Interviewer: A methionine on one strand of the target, a bacterial EthD family reductase, lies where a nanobody's CDR2 and CDR3 loops meet.

The target sequence is: MMKVVFLVKRRGDLTVEEYRQYSTDVHAPMVTGLPGLRRYVVNYSLALDESQAPAYDGLVELWFESAEAFQSAMASDAGQAAVADQANFLDTGQTVMLVVDEVSLLG

The starting nanobody is: EVQLVESGGGLVQPGGSLRLSCAASGRTLSNSDVGWYRQAPGKGRELVAGINGLFGSTGYADSVKGRFTISRDNAKNTLYLQMNSLRPEDTAVYYCAFYLVNRLNIFEVDPDYWGQGTLVTVSS

A model of the two together, with the target as the first chain:
């Protein structure tokens, strides 16, 4: 199982509400169509302190069967469409991607 | 720790071709965001071609699209830039670039490491 994490910053001309709506209603359906995708979770940032906006607007998690499955999904028509759609709602220069080794220690 | 050594520059006539190479050491190029920048005399550095490390997709500046092709050989840890249909305005020092953190679009972000550069002169 391969896990990819995105630390997301919204496009500068969008409000938090516009970002969340686009992410959930428009972008997410494109991602759920990816071949080999096993799990998909979107986490939206919360402001724990009203005096500080969160540094990032969300954290997105994708699980694929393997690194090969992820690469195949990204090369597919569905993958290319999903990647192209990122510019419609994300700051593509400031959004960070990580491949992670998930270790479950409780739960 | 990352060392990037460019080669393959030289003098070429308009319409000609060159292939640039960048040998990397200290870190692997596989899965990393990498690219080629150039700096023409009196101008800033501009990213002309890049590879997204995780998606594997390539991107190009409009000024070189259709003429330049970026590629990499992970076994040799080497990045390439094939430059075809060269023009006098392509005259520049070309730099190999490496990014420590994967981004969605490296055209909007400066790299962490640069090579020393290789000069390409396009002239009659």
């Amino acid at each position: 199982m391969m896990k990819v994490v995105f630390l997301v910053k919204r496009r500068g001309d969008l409000t938090v509400e516009e970002y969340r709506q686009y992410s959930t209603d428009v972008h997410a359906p494109m991602v759920t169509g990816l071949p080999g995708l096993r799990r998909y979770v979107v986490n939206y940032s919360l402001a724990l302190d009203e005096s500080q906006a969160p540094a990032y607007d969300g954290l997105v998690e994708l699980w694929f069967e393997s690194a090969e499955a992820f690469q195949s999904a990204m090369a597919s028509d569905a993958g290319q469409a999903a990647v192209a759609d990122q510019a419609n709602f994300l700051d593509t220069g400031q959004t960070v991607m990580l491949v992670v080794d998930e270790v479950s220690l409780l739960g | 720790e990352v060392q990037l050594v460019e080669s393959g520059g030289g003098l070429v006539q308009p319409g000609g071709s060159l292939r640039l190479s960048c040998a990397a050491s200290g870190r692997t190029l596989s899965n990393s965001d990498v690219g080629w920048y150039r700096q023409a005399p009196g101008k800033g550095r501009e990213l002309v071609a890049g590879i997204n490390g995780l998606f594997g997709s390539t991107g190009y500046a409009d000024s070189v699209k259709g003429r330049f092709t970026i590629s990499r050989d992970n076994a040799k840890n080497t990045l390439y830039l094939q430059m075809n249909s060269l023009r006098p305005e392509d005259t520049a020092v070309y730099y190999c670039a490496f990014y420590l953190v994967n981004r969605l679009n490296i055209f909007e972000v400066d790299p962490d490491y640069w090579g020393q550069g290789t000069l390409v002169t396009v002239s009659s």

How do they fit together?

Designer: Every structure here is computed, and every verdict on binding comes from a prediction, not a measurement. That methionine is Met97, numbering sequentially along each chain rather than by an antibody scheme. In CDR2, the binder's Leu54 and Phe55 rest against it, with Phe55 also reaching the target's helices. CDR3 follows the strand to the target loop running from Asp91 to Thr95.

Interviewer: Each change is made to the best design so far, the incumbent. What happens with aspartate in place of the binder's Arg103, in CDR3?

Designer: It is predicted to weaken binding greatly. Arginine hydrogen-bonds to the backbone of target Gly93 and lies against Val96, whereas the variant has no reliable placement. A short, negative side chain probably cannot replace that reach or donate that bond.

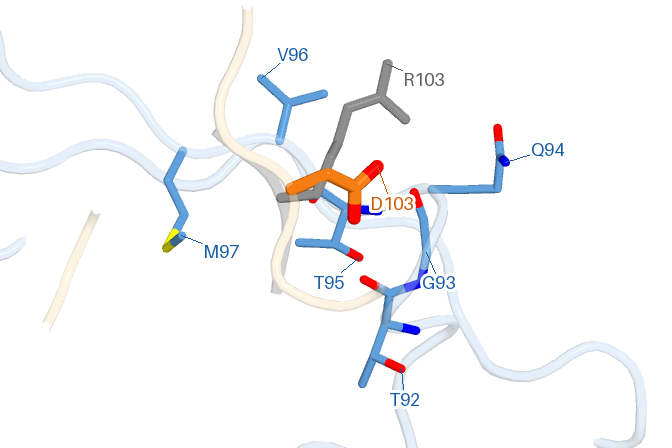
Aspartate (orange) in place of Arg103 (gray), overlaid on the earlier design's pose, with target residues Thr92 to Met97 in blue. Dashes in these pictures mark polar contacts in a single prediction; the text follows the consensus of the predictions, so the two can differ.

Interviewer: And serine in place of Glu108, further along CDR3?

Designer: Predicted binding stays about the same, so glutamate remains. Serine gives up hydrogen bonds to target Thr92 and the Gly93 backbone, and only grazes Gly93. However, it removes a negative charge near target Asp91, and binder Leu104 gains a backbone hydrogen bond with target Thr95. These effects may cancel.

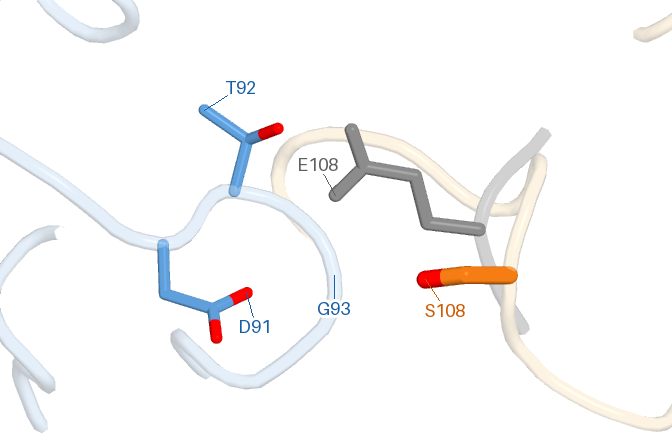
Serine in place of Glu108, beside target Asp91, Thr92 and Gly93.

Interviewer: What about tyrosine in place of Phe55, in CDR2?

Designer: This change is predicted to strengthen binding, and it is carried forward. The ring keeps its contacts with target Phe70, Met74, Val83 and Met97, while the added hydroxyl hydrogen-bonds to Gln86. Tyrosine seems to suit a hydrophobic pocket with a polar partner within reach.

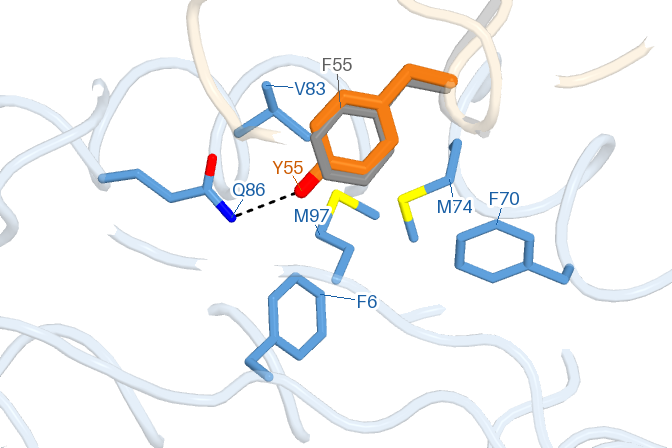
Tyrosine in place of Phe55, among target Phe6, Phe70, Met74, Val83, Gln86 and Met97.

Interviewer: How does tyrosine fare in place of Leu104, in CDR3?

Designer: It is predicted to diminish binding sharply. Leucine nestles among target Phe6, Gln86, Leu90, Thr92, Thr95 and Met97, with a backbone hydrogen bond to Thr92. With tyrosine, no dependable arrangement emerges. The larger, rigid ring may not fit so enclosed a space.

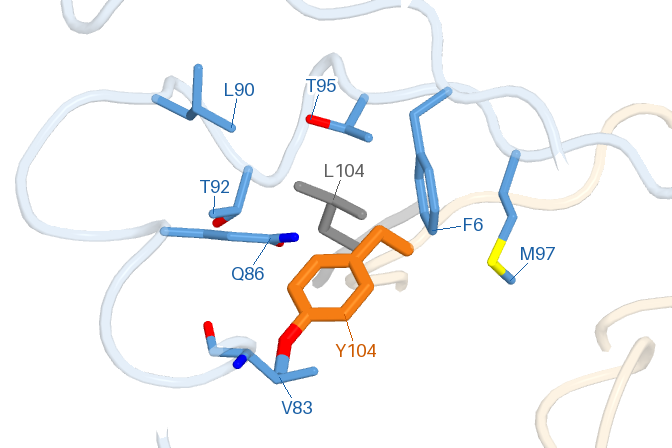
Tyrosine in place of Leu104, with target Phe6, Gln86, Leu90, Thr92, Thr95 and Met97.

Interviewer: Next door, what does leucine do in place of Asn105?

Designer: That is predicted to weaken binding severely. Asparagine rests against target Thr92, and their backbones share a hydrogen bond. The leucine variant cannot be placed with confidence, so I can only suggest that a branched, greasy side chain is ill suited beside this polar loop.

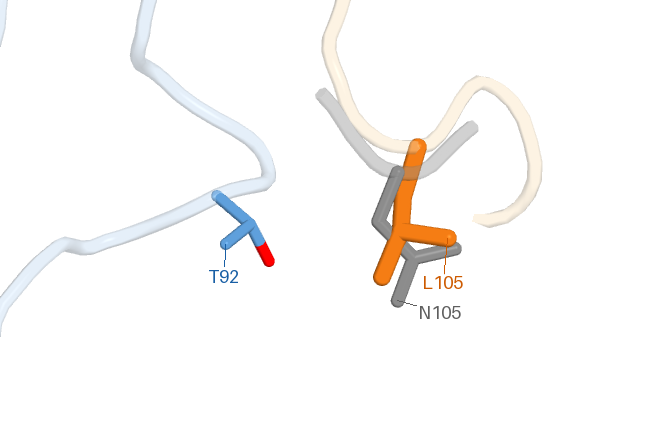
Leucine in place of Asn105, next to target Thr92.

Interviewer: And alanine in place of Leu104?

Designer: Alanine is predicted to boost binding and joins Tyr55 in the incumbent. It keeps only target Thr92 and Thr95 from leucine's neighbours, and its backbone hydrogen bond goes to Thr95 instead of Thr92. Meanwhile, binder Tyr55 gains contact with target Phe6, and binder Leu54 with target Leu98. A smaller side chain may let both loops settle more comfortably, even though it touches less itself.

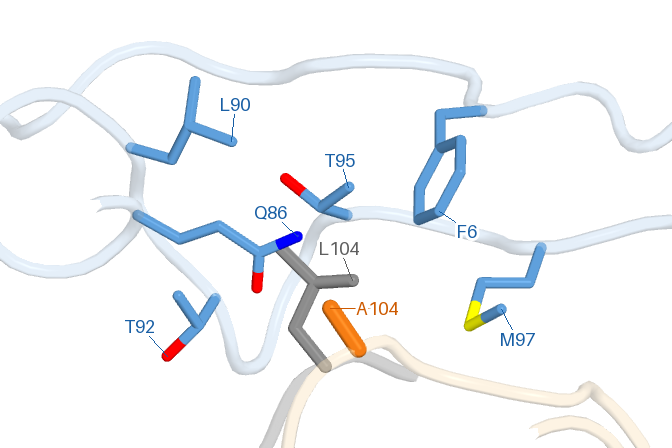
Alanine in place of Leu104, with target Phe6, Gln86, Leu90, Thr92, Thr95 and Met97.

Interviewer: Back in CDR2, what comes of leucine in place of Ser57?

Designer: It is predicted to leave binding essentially unchanged, and serine stays. Serine has no consistent contact with the target, while leucine reaches the target's Met74 and Ala75. Extra hydrophobic contact at this edge apparently adds little.

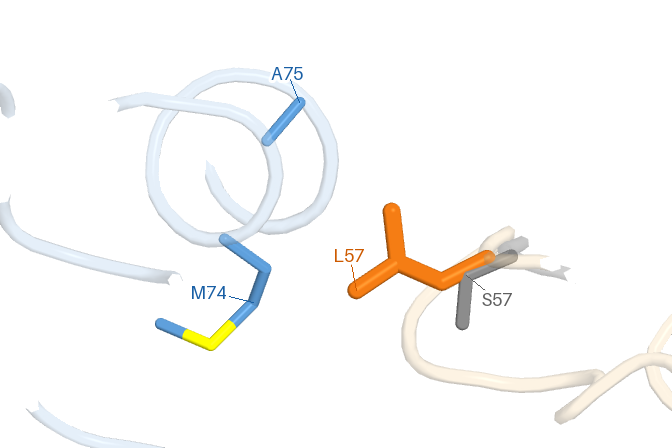
Leucine in place of Ser57, near target Met74 and Ala75.

Interviewer: What about isoleucine in place of Val101, in CDR3?

Designer: Expected binding is much the same, so the incumbent stands. Both side chains lean on target Val96, and isoleucine's additional carbon finds no new partner.

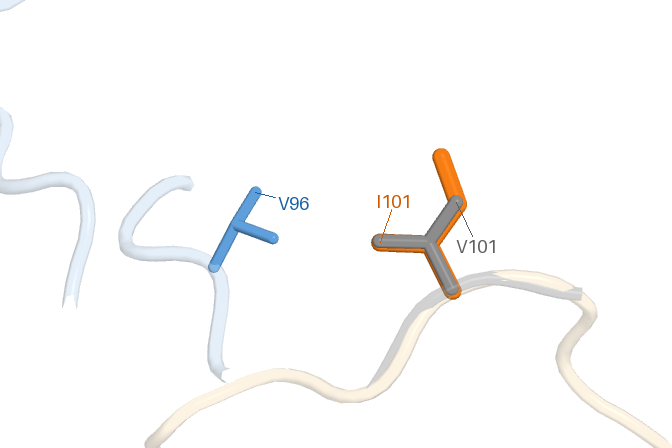
Isoleucine in place of Val101, beside target Val96.

Interviewer: And the trial with serine in place of Gly53, in CDR2?

Designer: Predicted binding holds level, and the change is not kept. Glycine only brushes target Gln71, whereas serine makes a backbone hydrogen bond to it. That bond may do little more than replace one with water.

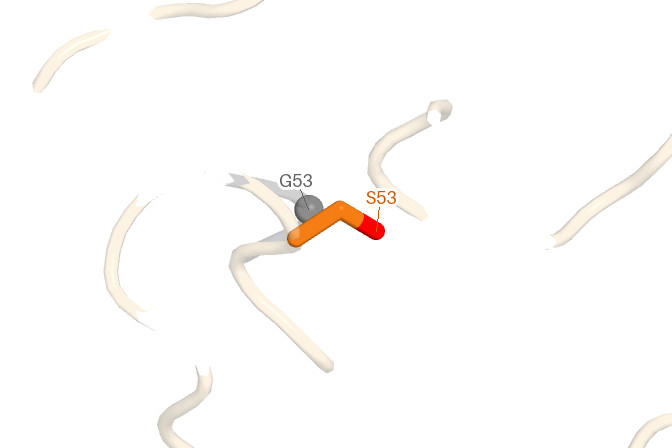
Serine in place of Gly53, with no target residue close enough to be drawn.

Interviewer: What happens with serine in place of Tyr55?

Designer: Serine is predicted to weaken binding. It still touches target Phe70 and Met74, but loses Phe6, Val83, Met97 and the hydrogen bond to Gln86. Binder Arg103 also slips off target Val96. A hydroxyl seems insufficient without the ring that fills the pocket and carries it to its partner.

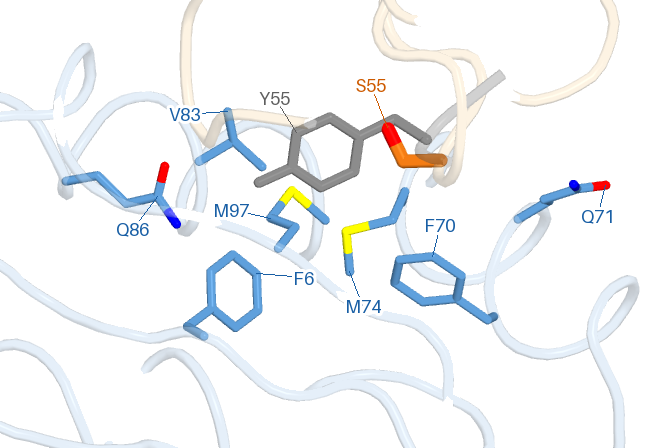
Serine in place of Tyr55, among target Phe6, Phe70, Met74, Val83, Gln86 and Met97.

Interviewer: How about glutamine in place of Asn105?

Designer: The longer amide is predicted to diminish binding. The contact and backbone hydrogen bond with target Thr92 both survive, although binder Arg103 loses touch with target Val96. Side-chain length may matter, but the local contacts do not explain the decline.

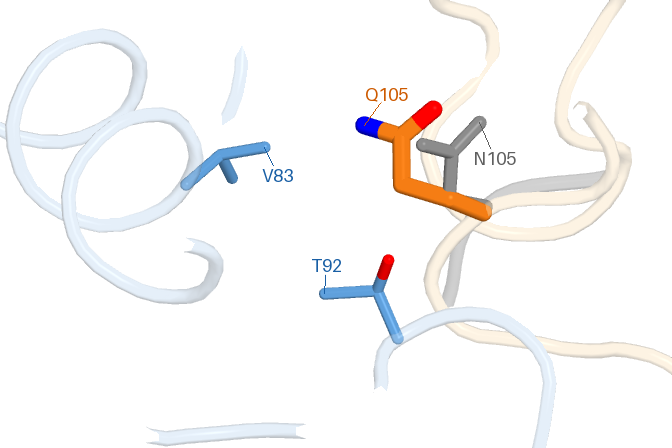
Glutamine in place of Asn105, with target Val83 and Thr92.

Interviewer: And glycine in place of Ala104?

Designer: This is predicted to weaken binding drastically. Alanine sits against target Thr92 and Thr95 and bonds to the Thr95 backbone, while the glycine variant has no trustworthy bound structure. Removing the methyl group probably costs packing and loosens the loop. Taken with leucine and tyrosine, this suggests the position needs a side chain, preferably a small one.

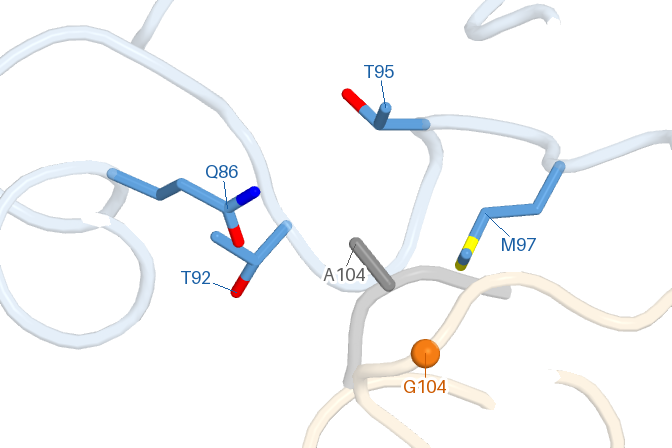
Glycine in place of Ala104, overlaid on the earlier design's pose, with target Gln86, Thr92, Thr95 and Met97.

Interviewer: What does leucine do in place of Tyr55?

Designer: Leucine is predicted to diminish binding greatly. It retains target Met74, Val83 and Met97, but loses the aromatic neighbours Phe6 and Phe70 and the bond to Gln86. The incumbent's backbone hydrogen bond from binder Leu54 to target Gln71 goes too. Hydrophobicity alone appears not to satisfy this pocket.

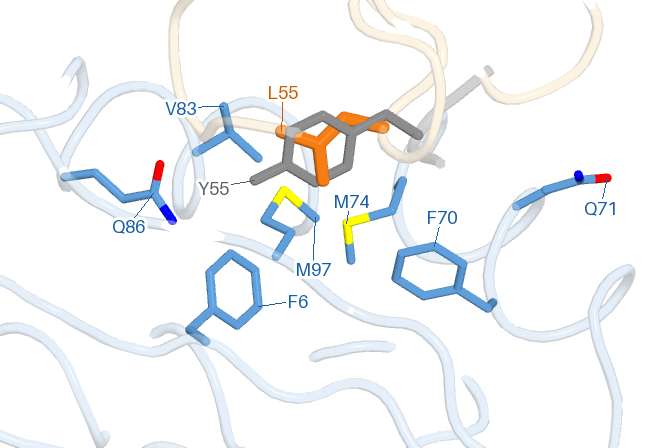
Leucine in place of Tyr55, with target Phe6, Phe70, Gln71, Met74, Val83, Gln86 and Met97.

Interviewer: What about alanine in place of Ile106, in CDR3?

Designer: It is predicted to strengthen binding, and this variant becomes the incumbent. Neither residue touches the target consistently, so the effect looks indirect. Binder Glu108 recovers hydrogen bonds to target Thr92 and the Gly93 backbone, present at the start but since lost, though it again approaches the like-charged Asp91. Binder Leu54 and Arg103 give up contact with target Leu98 and Val96, respectively. Trimming the side chain may let CDR3 lie better along the target loop.

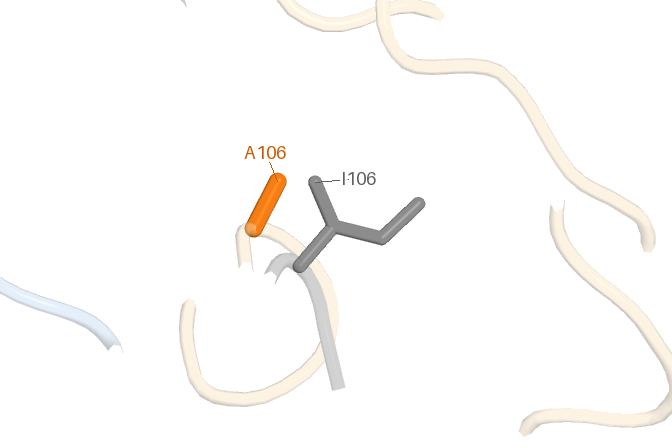
Alanine in place of Ile106, with no target residue near enough to be drawn.

Interviewer: And glycine in place of Tyr55?

Designer: Removing that side chain is predicted to weaken binding severely. Tyrosine's pocket contacts and its bond to target Gln86 dwindle to a faint touch on Phe70. Binder Leu54 now meets target Phe70 but loses its backbone bond to Gln71, and apparently cannot make up for the missing ring.

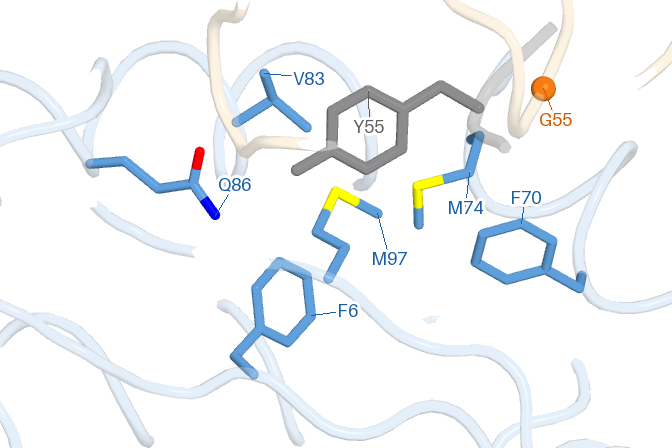
Glycine in place of Tyr55, among target Phe6, Phe70, Met74, Val83, Gln86 and Met97.

Interviewer: How does methionine fare in place of Asn102, in CDR3?

Designer: That change is predicted to diminish binding. Either residue lies against target Met97 and pairs with its backbone, so the differences are elsewhere. Binder Leu54 loses target Val99 and its bond to Gln71 while picking up Phe70, and binder Ala104 gains a backbone bond with target Thr92. The longer side chain may nudge CDR2 out of position.

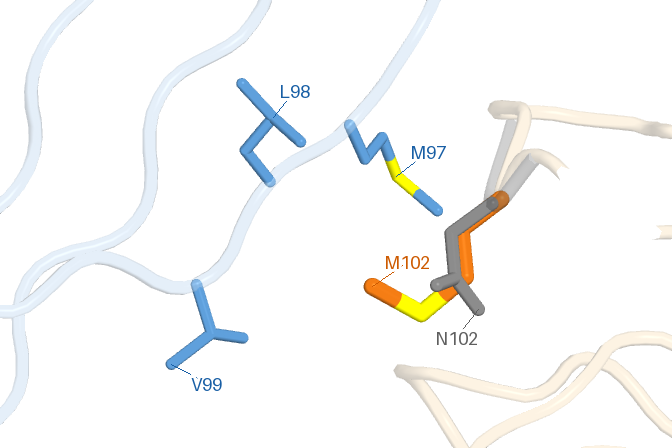
Methionine in place of Asn102, alongside target Met97, Leu98 and Val99.

Interviewer: What comes of lysine in place of Asn105?

Designer: Lysine is predicted to weaken binding greatly. It keeps asparagine's contact and backbone bond with target Thr92, while binder Leu54 loses its bond to target Gln71. That hardly explains so large a drop. Since leucine and glutamine also fare poorly, asparagine may be supporting the loop's shape.

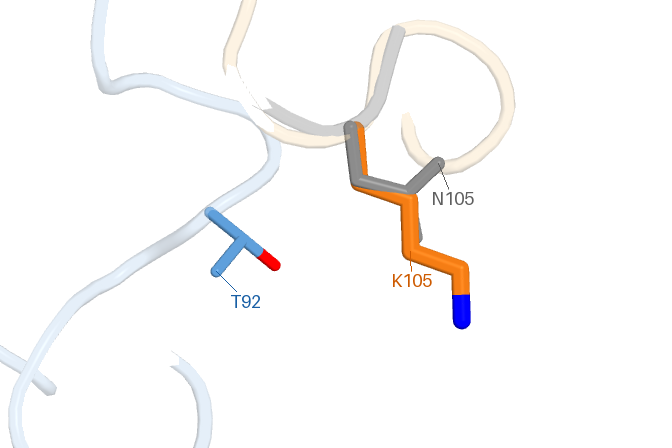
Lysine in place of Asn105, next to target Thr92.

Interviewer: And asparagine in place of Tyr55?

Designer: It is predicted to diminish binding sharply. Of tyrosine's partners on the target, only Met74 remains, and binder Asn102 stops resting against target Met97. A short amide seems unable either to fill the hydrophobic pocket or to reach Gln86. The contacts leave unclear why serine suffers less than asparagine or leucine.

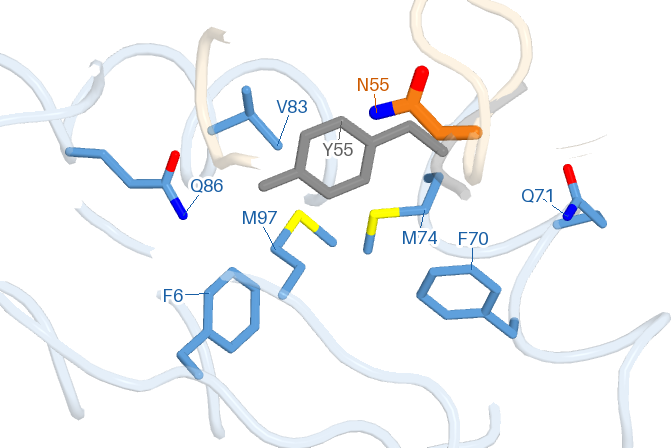
Asparagine in place of Tyr55, with target Phe6, Phe70, Met74, Val83, Gln86 and Met97.

Interviewer: Which design comes out best overall?

Designer: The one with tyrosine in place of Phe55, alanine in place of Leu104 and alanine in place of Ile106. Together, these changes are predicted to strengthen binding greatly over the start, and the interface is modelled with confidence.

Its sequence is: EVQLVESGGGLVQPGGSLRLSCAASGRTLSNSDVGWYRQAPGKGRELVAGINGLYGSTGYADSVKGRFTISRDNAKNTLYLQMNSLRPEDTAVYYCAFYLVNRANAFEVDPDYWGQGTLVTVSS

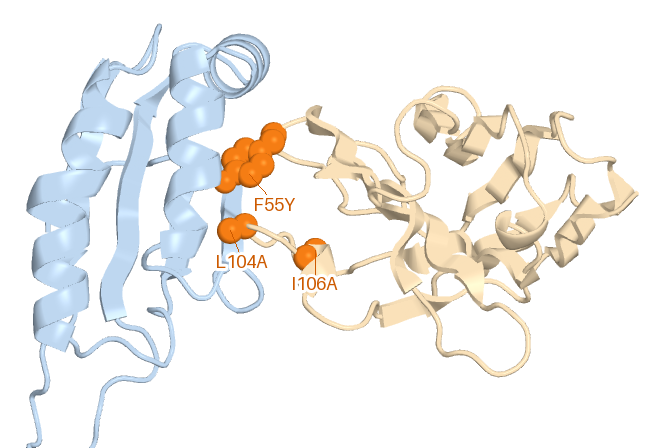
The whole final complex, with the target pale blue, the binder pale orange and the side chains that differ from the start as orange spheres.

Interviewer: So what does this target want from a binder?

Designer: The predictions favor an aromatic anchor at binder position 55, preferably tyrosine, with its ring among target Phe6, Phe70, Met74, Val83 and Met97 and its hydroxyl reaching Gln86. Beside it, binder Leu54 covers target Met97 and Val99.

In CDR3, they favor residues that support backbone pairing: Asn102 with target Met97, a small alanine at 104 with target Thr95, and Asn105 with target Thr92. Binder Arg103 adds a hydrogen bond to target Gly93, and alanine at 106 appears to help from outside the interface. The changes tried at binder positions 53, 57, 101 and 108 make little predicted difference, even when they add a contact.

The predictions argue against losing the ring at 55, and against methionine at 102, aspartate at 103, tyrosine or glycine at 104, and leucine, glutamine or lysine at 105.